# Mutational analysis of a nanobody designed against a bacterial cofactor biosynthesis domain

The starting design was a 123-residue nanobody (VHH) modelled against a largely helical surface of its target, a bacterial dinitrogenase iron-molybdenum cofactor biosynthesis domain-containing protein. All structures and changes in binding were computed, and none was confirmed by measurement. Numbering runs sequentially along each chain and follows no antibody scheme.

Target: MIAVVPVTAEGRTGHSWGKAPRVAVATVSDGAITDWQEHEVRWDVSHDEGTEGSHHARVARFLLDHQVGAVVVDHMGAGMVRMLASMDIRVLQATQDDAHEAVLAAVRAVPA

Starting design: DVQLVESGGGLVQAGGSLRLSCAASGFTGDEYYMYWGRQAPGKGREWVSGINWDSSEIYYASSVKGRFTISRDNAKNTLYLQMNNLKPEDTALYYCATLVGDPSDPDHWHMYWGQGTQVTVSS

Here is the predicted structure of the unmutated complex.
Amino acid sequence: MIAVVPVTAEGRTGHSWGKAPRVAVATVSDGAITDWQEHEVRWDVSHDEGTEGSHHARVARFLLDHQVGAVVVDHMGAGMVRMLASMDIRVLQATQDDAHEAVLAAVRAVPA
Amino acid sequence: DVQLVESGGGLVQAGGSLRLSCAASGFTGDEYYMYWGRQAPGKGREWVSGINWDSSEIYYASSVKGRFTISRDNAKNTLYLQMNNLKPEDTALYYCATLVGDPSDPDHWHMYWGQGTQVTVSS
């Protein structure tokens, strides 16, 4: 499973999905992270400037390009939740401050 | 509402070519994004190519880059995928999808999916 989590430079779970400056794309296999790639997506900037190419479309494109199956967040706006559901992308709860632990805990809670 | 109908799939020998079409209808506005995805038996979904509304941004997965060409004809509301030099690993159900914004609610974007067309590449 490929999951995305907002992340700080210190490796902590970020607080916002829609304005995240940085996210990690994690590959989780057999209860372990097998790949971890961080991206400076700057959705905080594109959210405020988005008159050409919607912010929602920019986020959706990133998730499709990375074959993402789940996002791990502490909260998400209703519009983004609906969009992700229409894309068959799961929205999972971030319950840990450490980003690696948040991803592992969230993915382990998903039924097989 | 939004409808997507794929066509052009079939059986082809390795090294051959196919052209897929996706006829789209039922949405308003000019800003929408179109994609080709595929799913092989027993595998997860793979998004293979995407194109924005005026064709100024075009994207390919590394597995198909140089072999597949996405295009669109907005006058016909049709998306195309030209697939050249096909390989057995390209065997999959190919589907189009479109990401459409609601002009009355700019925060509301929704992905619509076609039913898919089967492509089978024999070795």

In the binder's CDR3, W109 lay against target S54, H56, A57 and M83, while L99, D107, H110 and M111 covered the surrounding surface from target H56 to M87. In CDR1, E31, Y33 and Y35 met target G53, A57 and L64, respectively, and Y59 of CDR2 rested on target R61. The framework also took part: R45 formed a salt bridge with target D88, W47 engaged target L64 and Q67, and W113 engaged target S86 and M87.

Each mutant was built from, and compared with, the best design so far, termed the parent.

## 1. S104V

With S104V, the binder was predicted to bind the target less tightly than the parent did. S104 in CDR3 had no stable target contact, and the mutant could not be placed reliably, so contacts did not explain the loss. Serine was retained.

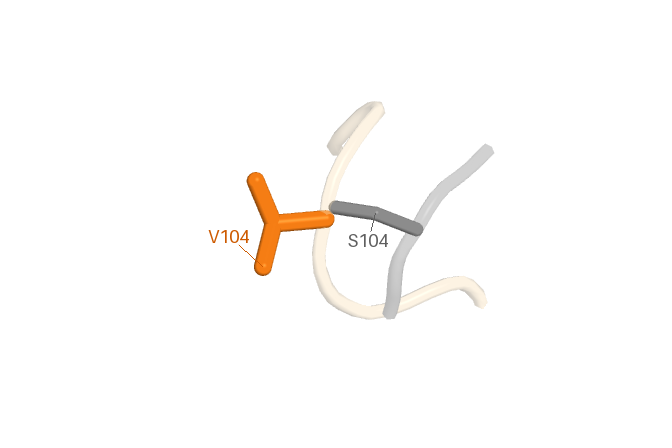
S104V overlaid on the parent's pose, with no target residue near enough to draw; close-ups show old side chains in gray, new ones in orange and target residues in blue. Here and below, any dashes link polar atoms that lie close in one sampled model; a bond that most other predictions lack is treated as absent in the text.

## 2. Y59G

The prediction placed Y59G about level with the parent, which was kept. Glycine only grazed target R61, where the tyrosine had rested, while binder W47 gained contact with target D65. Either the ring contributed little or the new contact offset its removal.

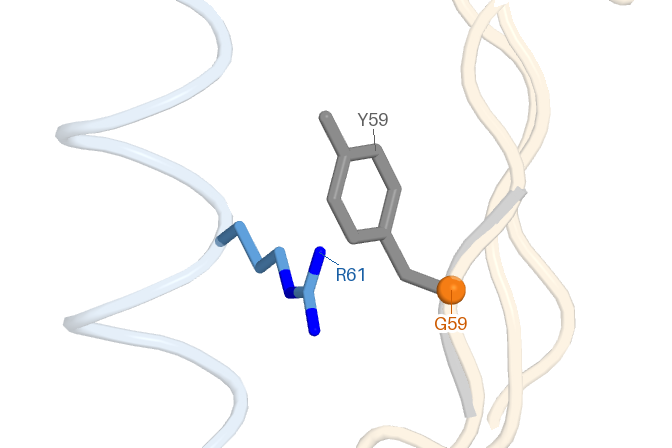
Y59G beside target R61, with the parent overlaid on the mutant's pose.

## 3. V100G

Of the parent and the V100G mutant, the better predicted binder was the parent. V100 made no persistent target contact, yet the mutant lacked a well-defined binding mode and was dropped. Glycine may have loosened CDR3 next to binder L99, which did touch the target.

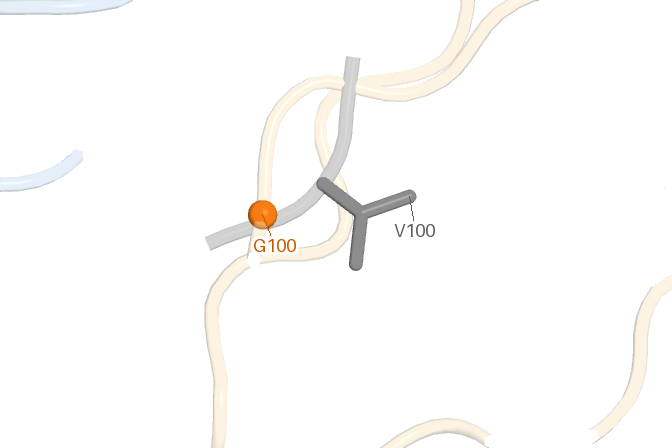
V100G, with no target residue close enough to be shown.

## 4. Y33F

With Y33F, predicted binding weakened, and the parent was kept. Y33 had lain against target A57, whereas the mutant's position on the target was uncertain. Because the mutation removed only the hydroxyl, its polarity or reach may have mattered, although it formed no modelled hydrogen bond to the target.

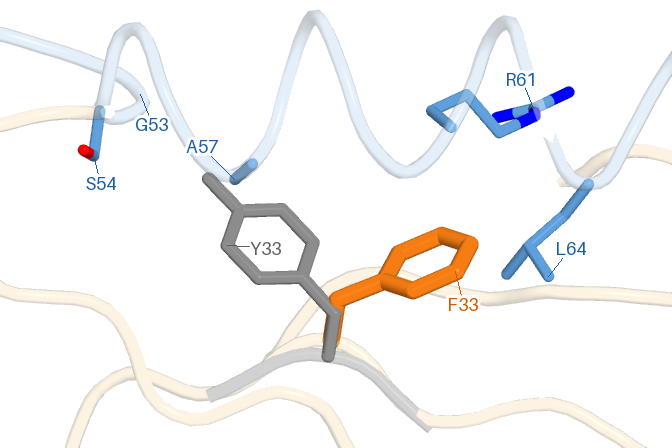
Y33F on the parent's pose, near target G53, A57 and R61.

## 5. Y35D/H110F

Modelling ranked Y35D/H110F below the parent, and neither mutation was kept. Y35 had covered target L64 and H110 had met target S86, but the mutant gave no dependable complex. A carboxylate is a poor partner for a leucine side chain, though the effects of the two mutations could not be separated.

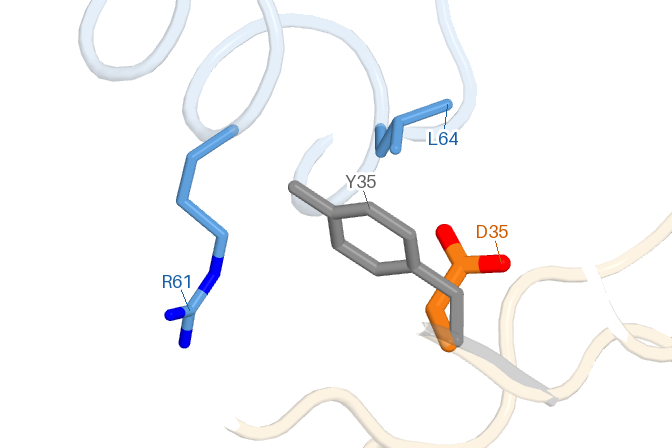
Y35D on the parent's pose, beside target R61 and L64.

## 6. Y59W/M111D

Between Y59W/M111D and the parent, the prediction favored the parent, which stayed. Y59 had contacted target R61, while M111 lay against target M87 and hydrogen-bonded through its backbone to target S86. The mutant's contacts were unresolved. A charge beside the target methionine was a plausible cost, but M111D was not tested alone.

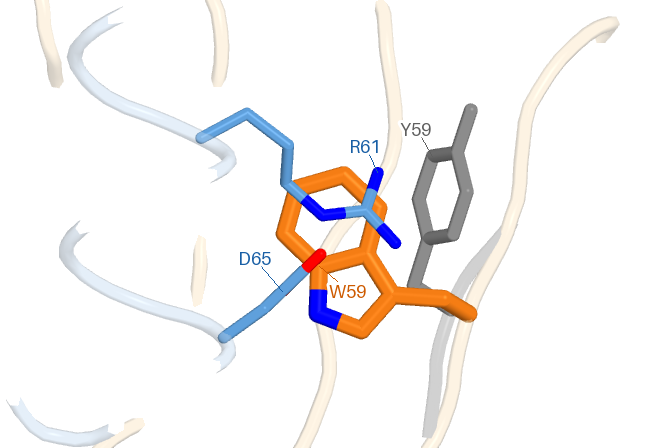
Y59W on the parent's pose, beside target R61 and D65.

## 7. Y35L/H110N

With Y35L/H110N, the binder was expected to hold the target less tightly, and the pair was discarded. Smaller side chains replaced the rings facing target L64 and S86, and no reliable placement emerged. Reduced packing at either site could have been responsible.

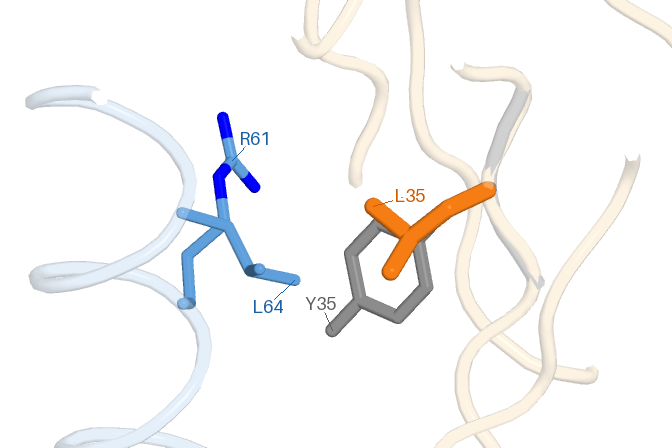
Y35L on the parent's pose, with target R61 and L64.

## 8. M111E

The computed ranking put M111E below the parent, so methionine stayed. Its side chain had made nonpolar contact with target M87, whereas the mutant could not be positioned with confidence. This single mutation supported the inference that an acidic group suited the site poorly.

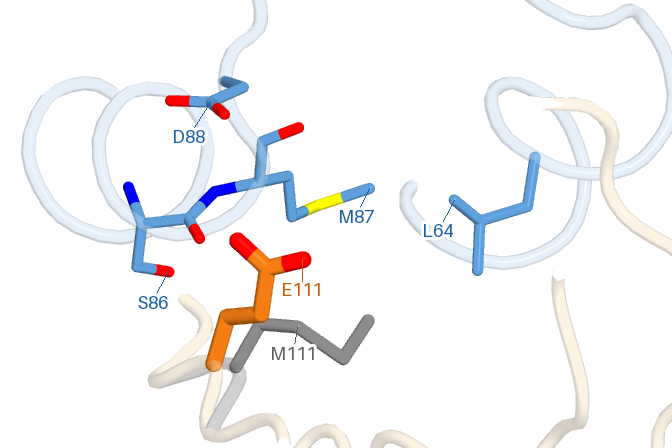
M111E on the parent's pose, among target L64, S86, M87 and D88.

## 9. W109Y

Of W109Y and the parent, the parent was the stronger predicted binder and was retained. W109 had hydrogen-bonded to target S54 and spanned target H56, A57 and M83; the mutant's binding mode was undefined. Tyrosine probably could not reproduce the breadth or hydrogen-bond geometry of the indole.

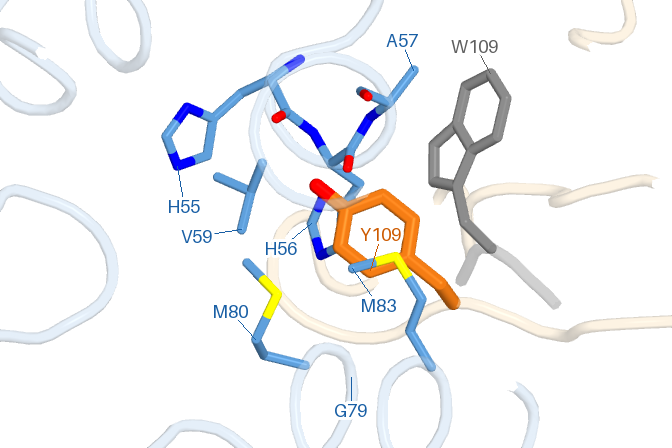
W109Y on the parent's pose, with target residues including H56, A57 and M83.

## 10. D107G

With D107G, modelled binding was weaker, and aspartate was kept. D107 had rested against target H56, and the mutant yielded no trustworthy arrangement. Removing the side chain may have both cost that contact and made CDR3 more flexible.

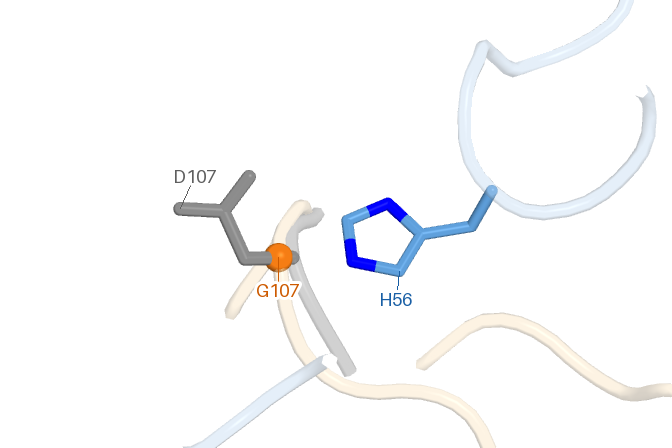
D107G on the parent's pose, next to target H56.

## 11. Y33L/D107L

The prediction placed Y33L/D107L beneath the parent, which remained. The original residues had touched target A57 and H56, respectively, but the leucines' contacts could not be established. Both positions had already been sensitive to single mutations, so either could have contributed.

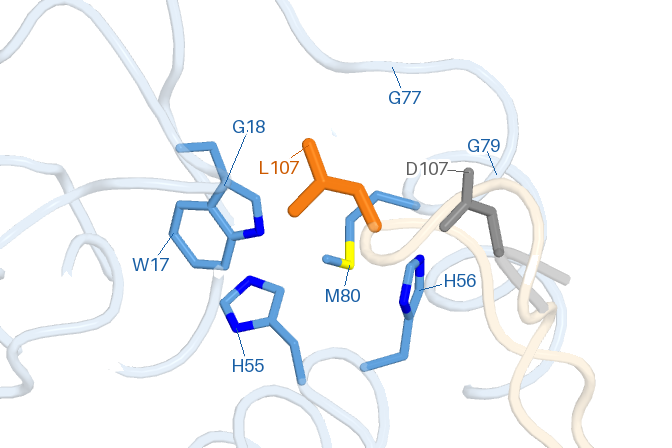
D107L on the parent's pose, with target residues including W17, H56 and M80.

## 12. Y59W/H108Y

Of the parent and Y59W/H108Y, the better predicted binder was the mutant, by a wide margin, and it became the new parent. W59 lay against target D65, whereas Y59 had met target R61. Y108, like the histidine before it, only brushed target R82.

These modest contact changes did not explain so large a gain. The larger aromatic side chains may have fitted the surface better, but neither could be credited alone. Y59W had also appeared in the unfavorable pairing with M111D, so its presence did not guarantee improvement.

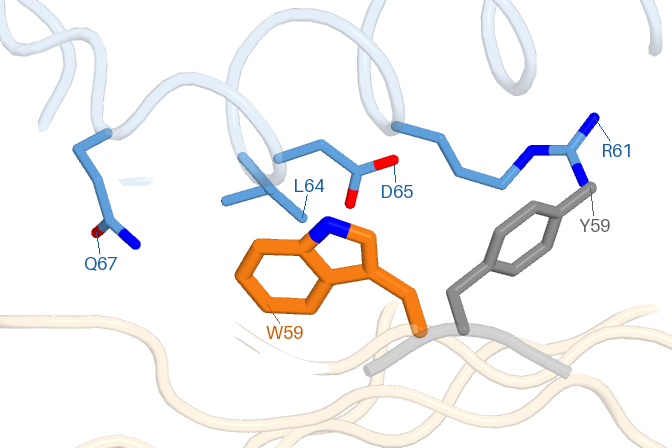
Y59W with target R61, L64, D65 and Q67.

## 13. D105T/M111Q

With D105T/M111Q, the binder was predicted to bind far less tightly than the new parent, which was kept. D105 had no lasting target contact, whereas M111 lay across target S86 and M87. The mutant could not be placed reliably. A polar amide at position 111 was the likelier cause, given M111E, although an effect of D105T on the loop was not excluded.

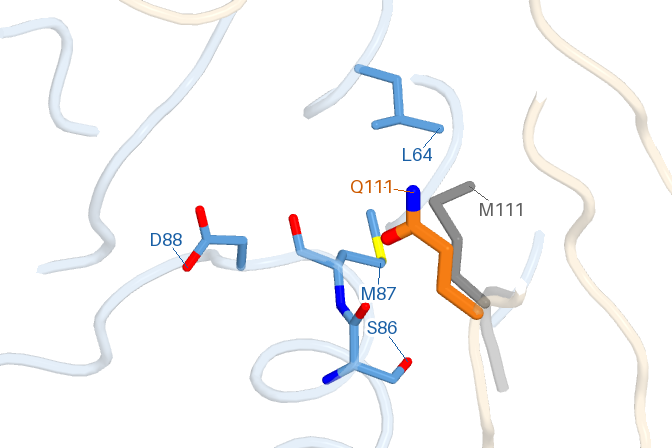
M111Q on the parent's pose, near target L64, S86, M87 and D88.

## 14. H110L

Modelling ranked H110L above the parent, and it was carried forward with Y59W/H108Y. Leucine preserved the histidine's contact with target S86 and also reached target R82. Elsewhere, binder D102 gained a salt bridge to target R82, and binder L99 and D107 gained contacts with target M87 and E52, respectively.

Leucine can lie along the aliphatic stem of an arginine, and the wider changes suggested that it helped CDR3 seat more closely. Phenylalanine and asparagine had been tried here only alongside Y35 mutations, so their own effects remained unknown.

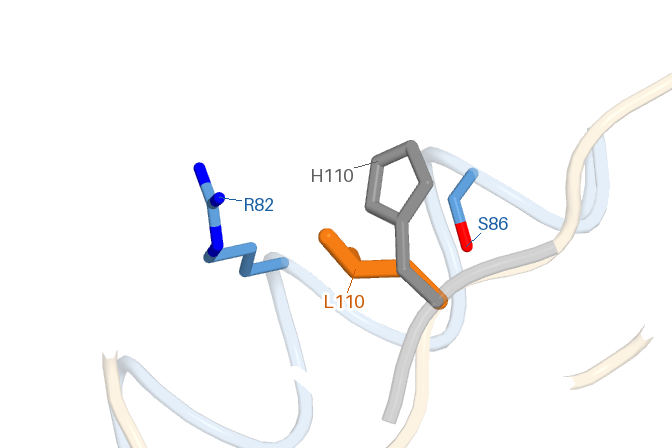
H110L beside target R82 and S86.

## 15. M111I

Between M111I and the parent, the prediction strongly favored the parent, which stayed. M111 now contacted target L64, S86 and M87 and retained its backbone hydrogen bond, while the mutant had no clear binding mode. Hydrophobicity alone therefore seemed insufficient. Together with the polar substitutions, this suggested a need for a long, unbranched, nonpolar side chain.

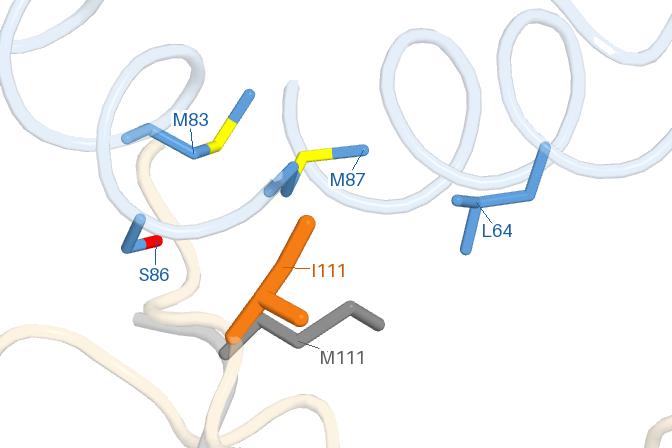
M111I on the parent's pose, among target L64, M83, S86 and M87.

## 16. E57D/Y108D

With E57D/Y108D, predicted binding fell sharply, and both mutations were dropped. In this parent, binder E57 formed a salt bridge with target R61, and binder Y108 lay against target H56, G79 and M80. The mutant's contacts were uncertain. A shorter acid may have strained the salt bridge, and a charge in place of the ring may have disrupted packing, but neither effect was isolated.

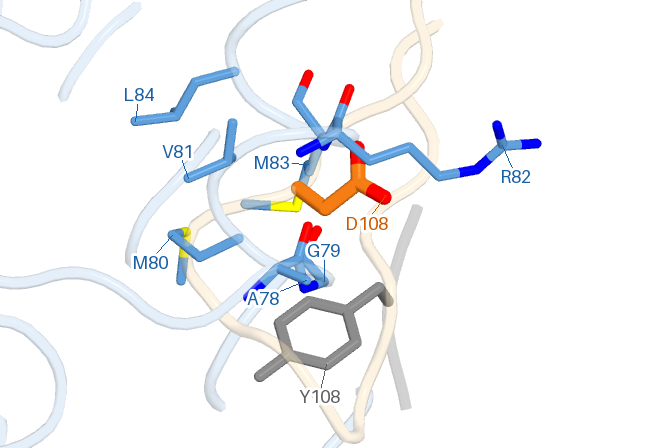
Y108D on the parent's pose, with target residues including G79, M80, R82 and M83.

## 17. Y108F

The computed ranking left Y108F roughly level with the parent, and tyrosine was retained. Phenylalanine kept the same contacts with target H56, G79 and M80, suggesting that the ring supplied the packing and the hydroxyl added little.

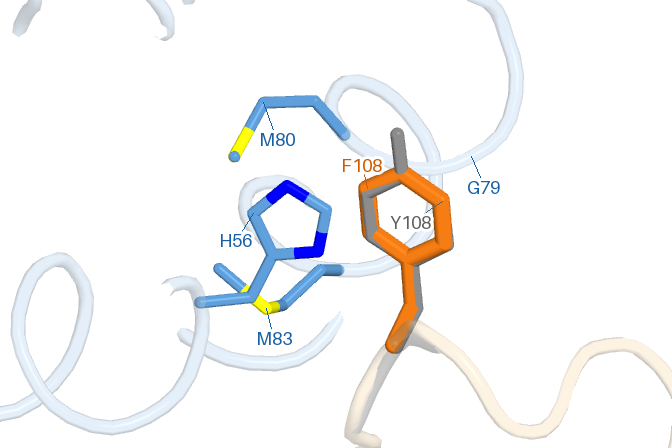
Y108F with target H56, G79, M80 and M83.

## 18. Y33W

Of the parent and Y33W, neither was the clearly better predicted binder, so the parent stood. Both side chains rested on target A57 and R61. Unlike the phenylalanine tried in an earlier parent, tryptophan and tyrosine each offer extra reach and a polar group, which may explain their similar performance.

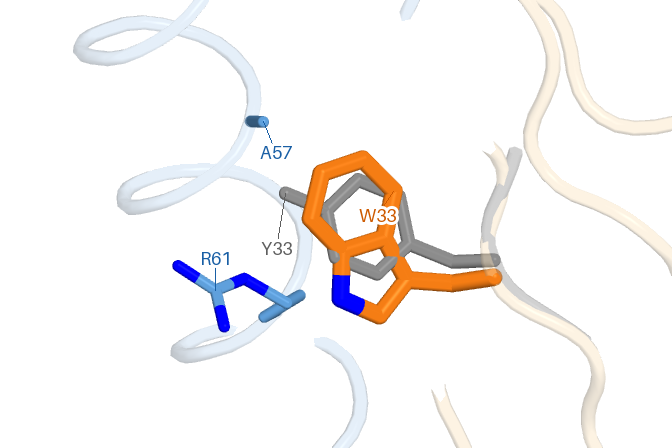
Y33W beside target A57 and R61.

## 19. S104E

With S104E, the binder was predicted to bind about as tightly as before, and the mutation was not adopted. Glutamate formed a salt bridge with target R82, which serine had scarcely reached. The bridge may have added little because that arginine already paired with binder D102 in the parent. Set beside S104V, the result hinted at a preference for polar residues here.

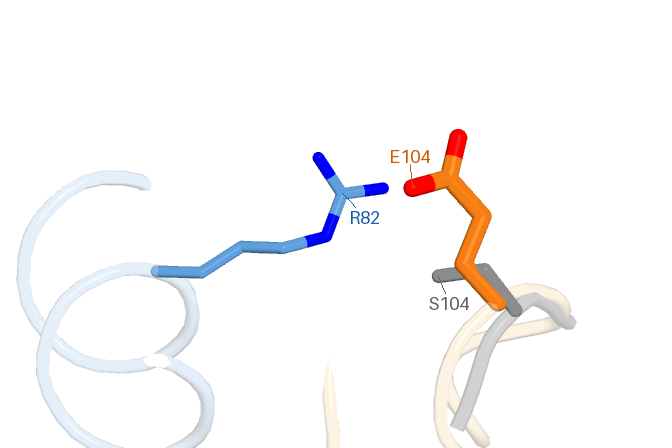
S104E next to target R82.

## Final design and interface preferences

The best design was Y59W/H108Y/H110L. It was predicted to bind far better than the starting design, and its interface was modelled with confidence.

Final design: DVQLVESGGGLVQAGGSLRLSCAASGFTGDEYYMYWGRQAPGKGREWVSGINWDSSEIWYASSVKGRFTISRDNAKNTLYLQMNNLKPEDTALYYCATLVGDPSDPDYWLMYWGQGTQVTVSS

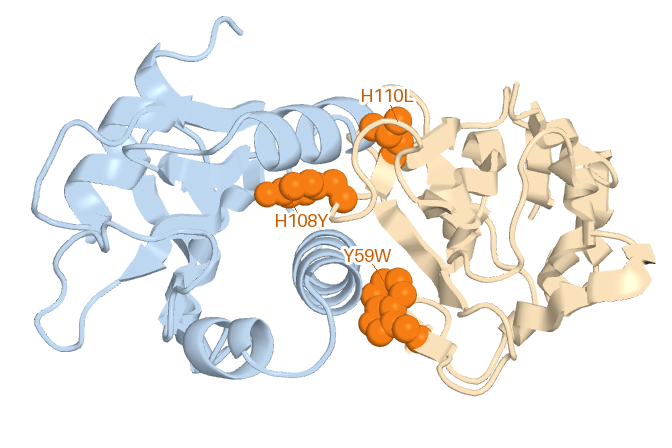
The final complex, with the target in pale blue, the binder in pale orange and the side chains changed by Y59W/H108Y/H110L as orange spheres.

The predictions favored a binder that covered the target's helices with aromatic and nonpolar CDR3 side chains: tyrosine or phenylalanine at 108 against target H56, G79 and M80, tryptophan at 109 across target H56, A57 and M83, leucine at 110 against target R82 and S86, and methionine at 111 against target L64 and M87. Outside CDR3, they favored tyrosine or tryptophan at binder position 33, and tryptophan at 59 when introduced with Y108. Salt bridges from binder R45, E57 and D102 to target D88, R61 and R82 completed the site, along with packing by binder Y35, W47 and W113, although none of these residues was tested alone.

The predictions argued against acidic or beta-branched residues at binder position 111, a smaller ring at 109, phenylalanine at 33, valine at 104 and glycine at 100 or 107. A further salt bridge to target R82 brought no clear predicted benefit.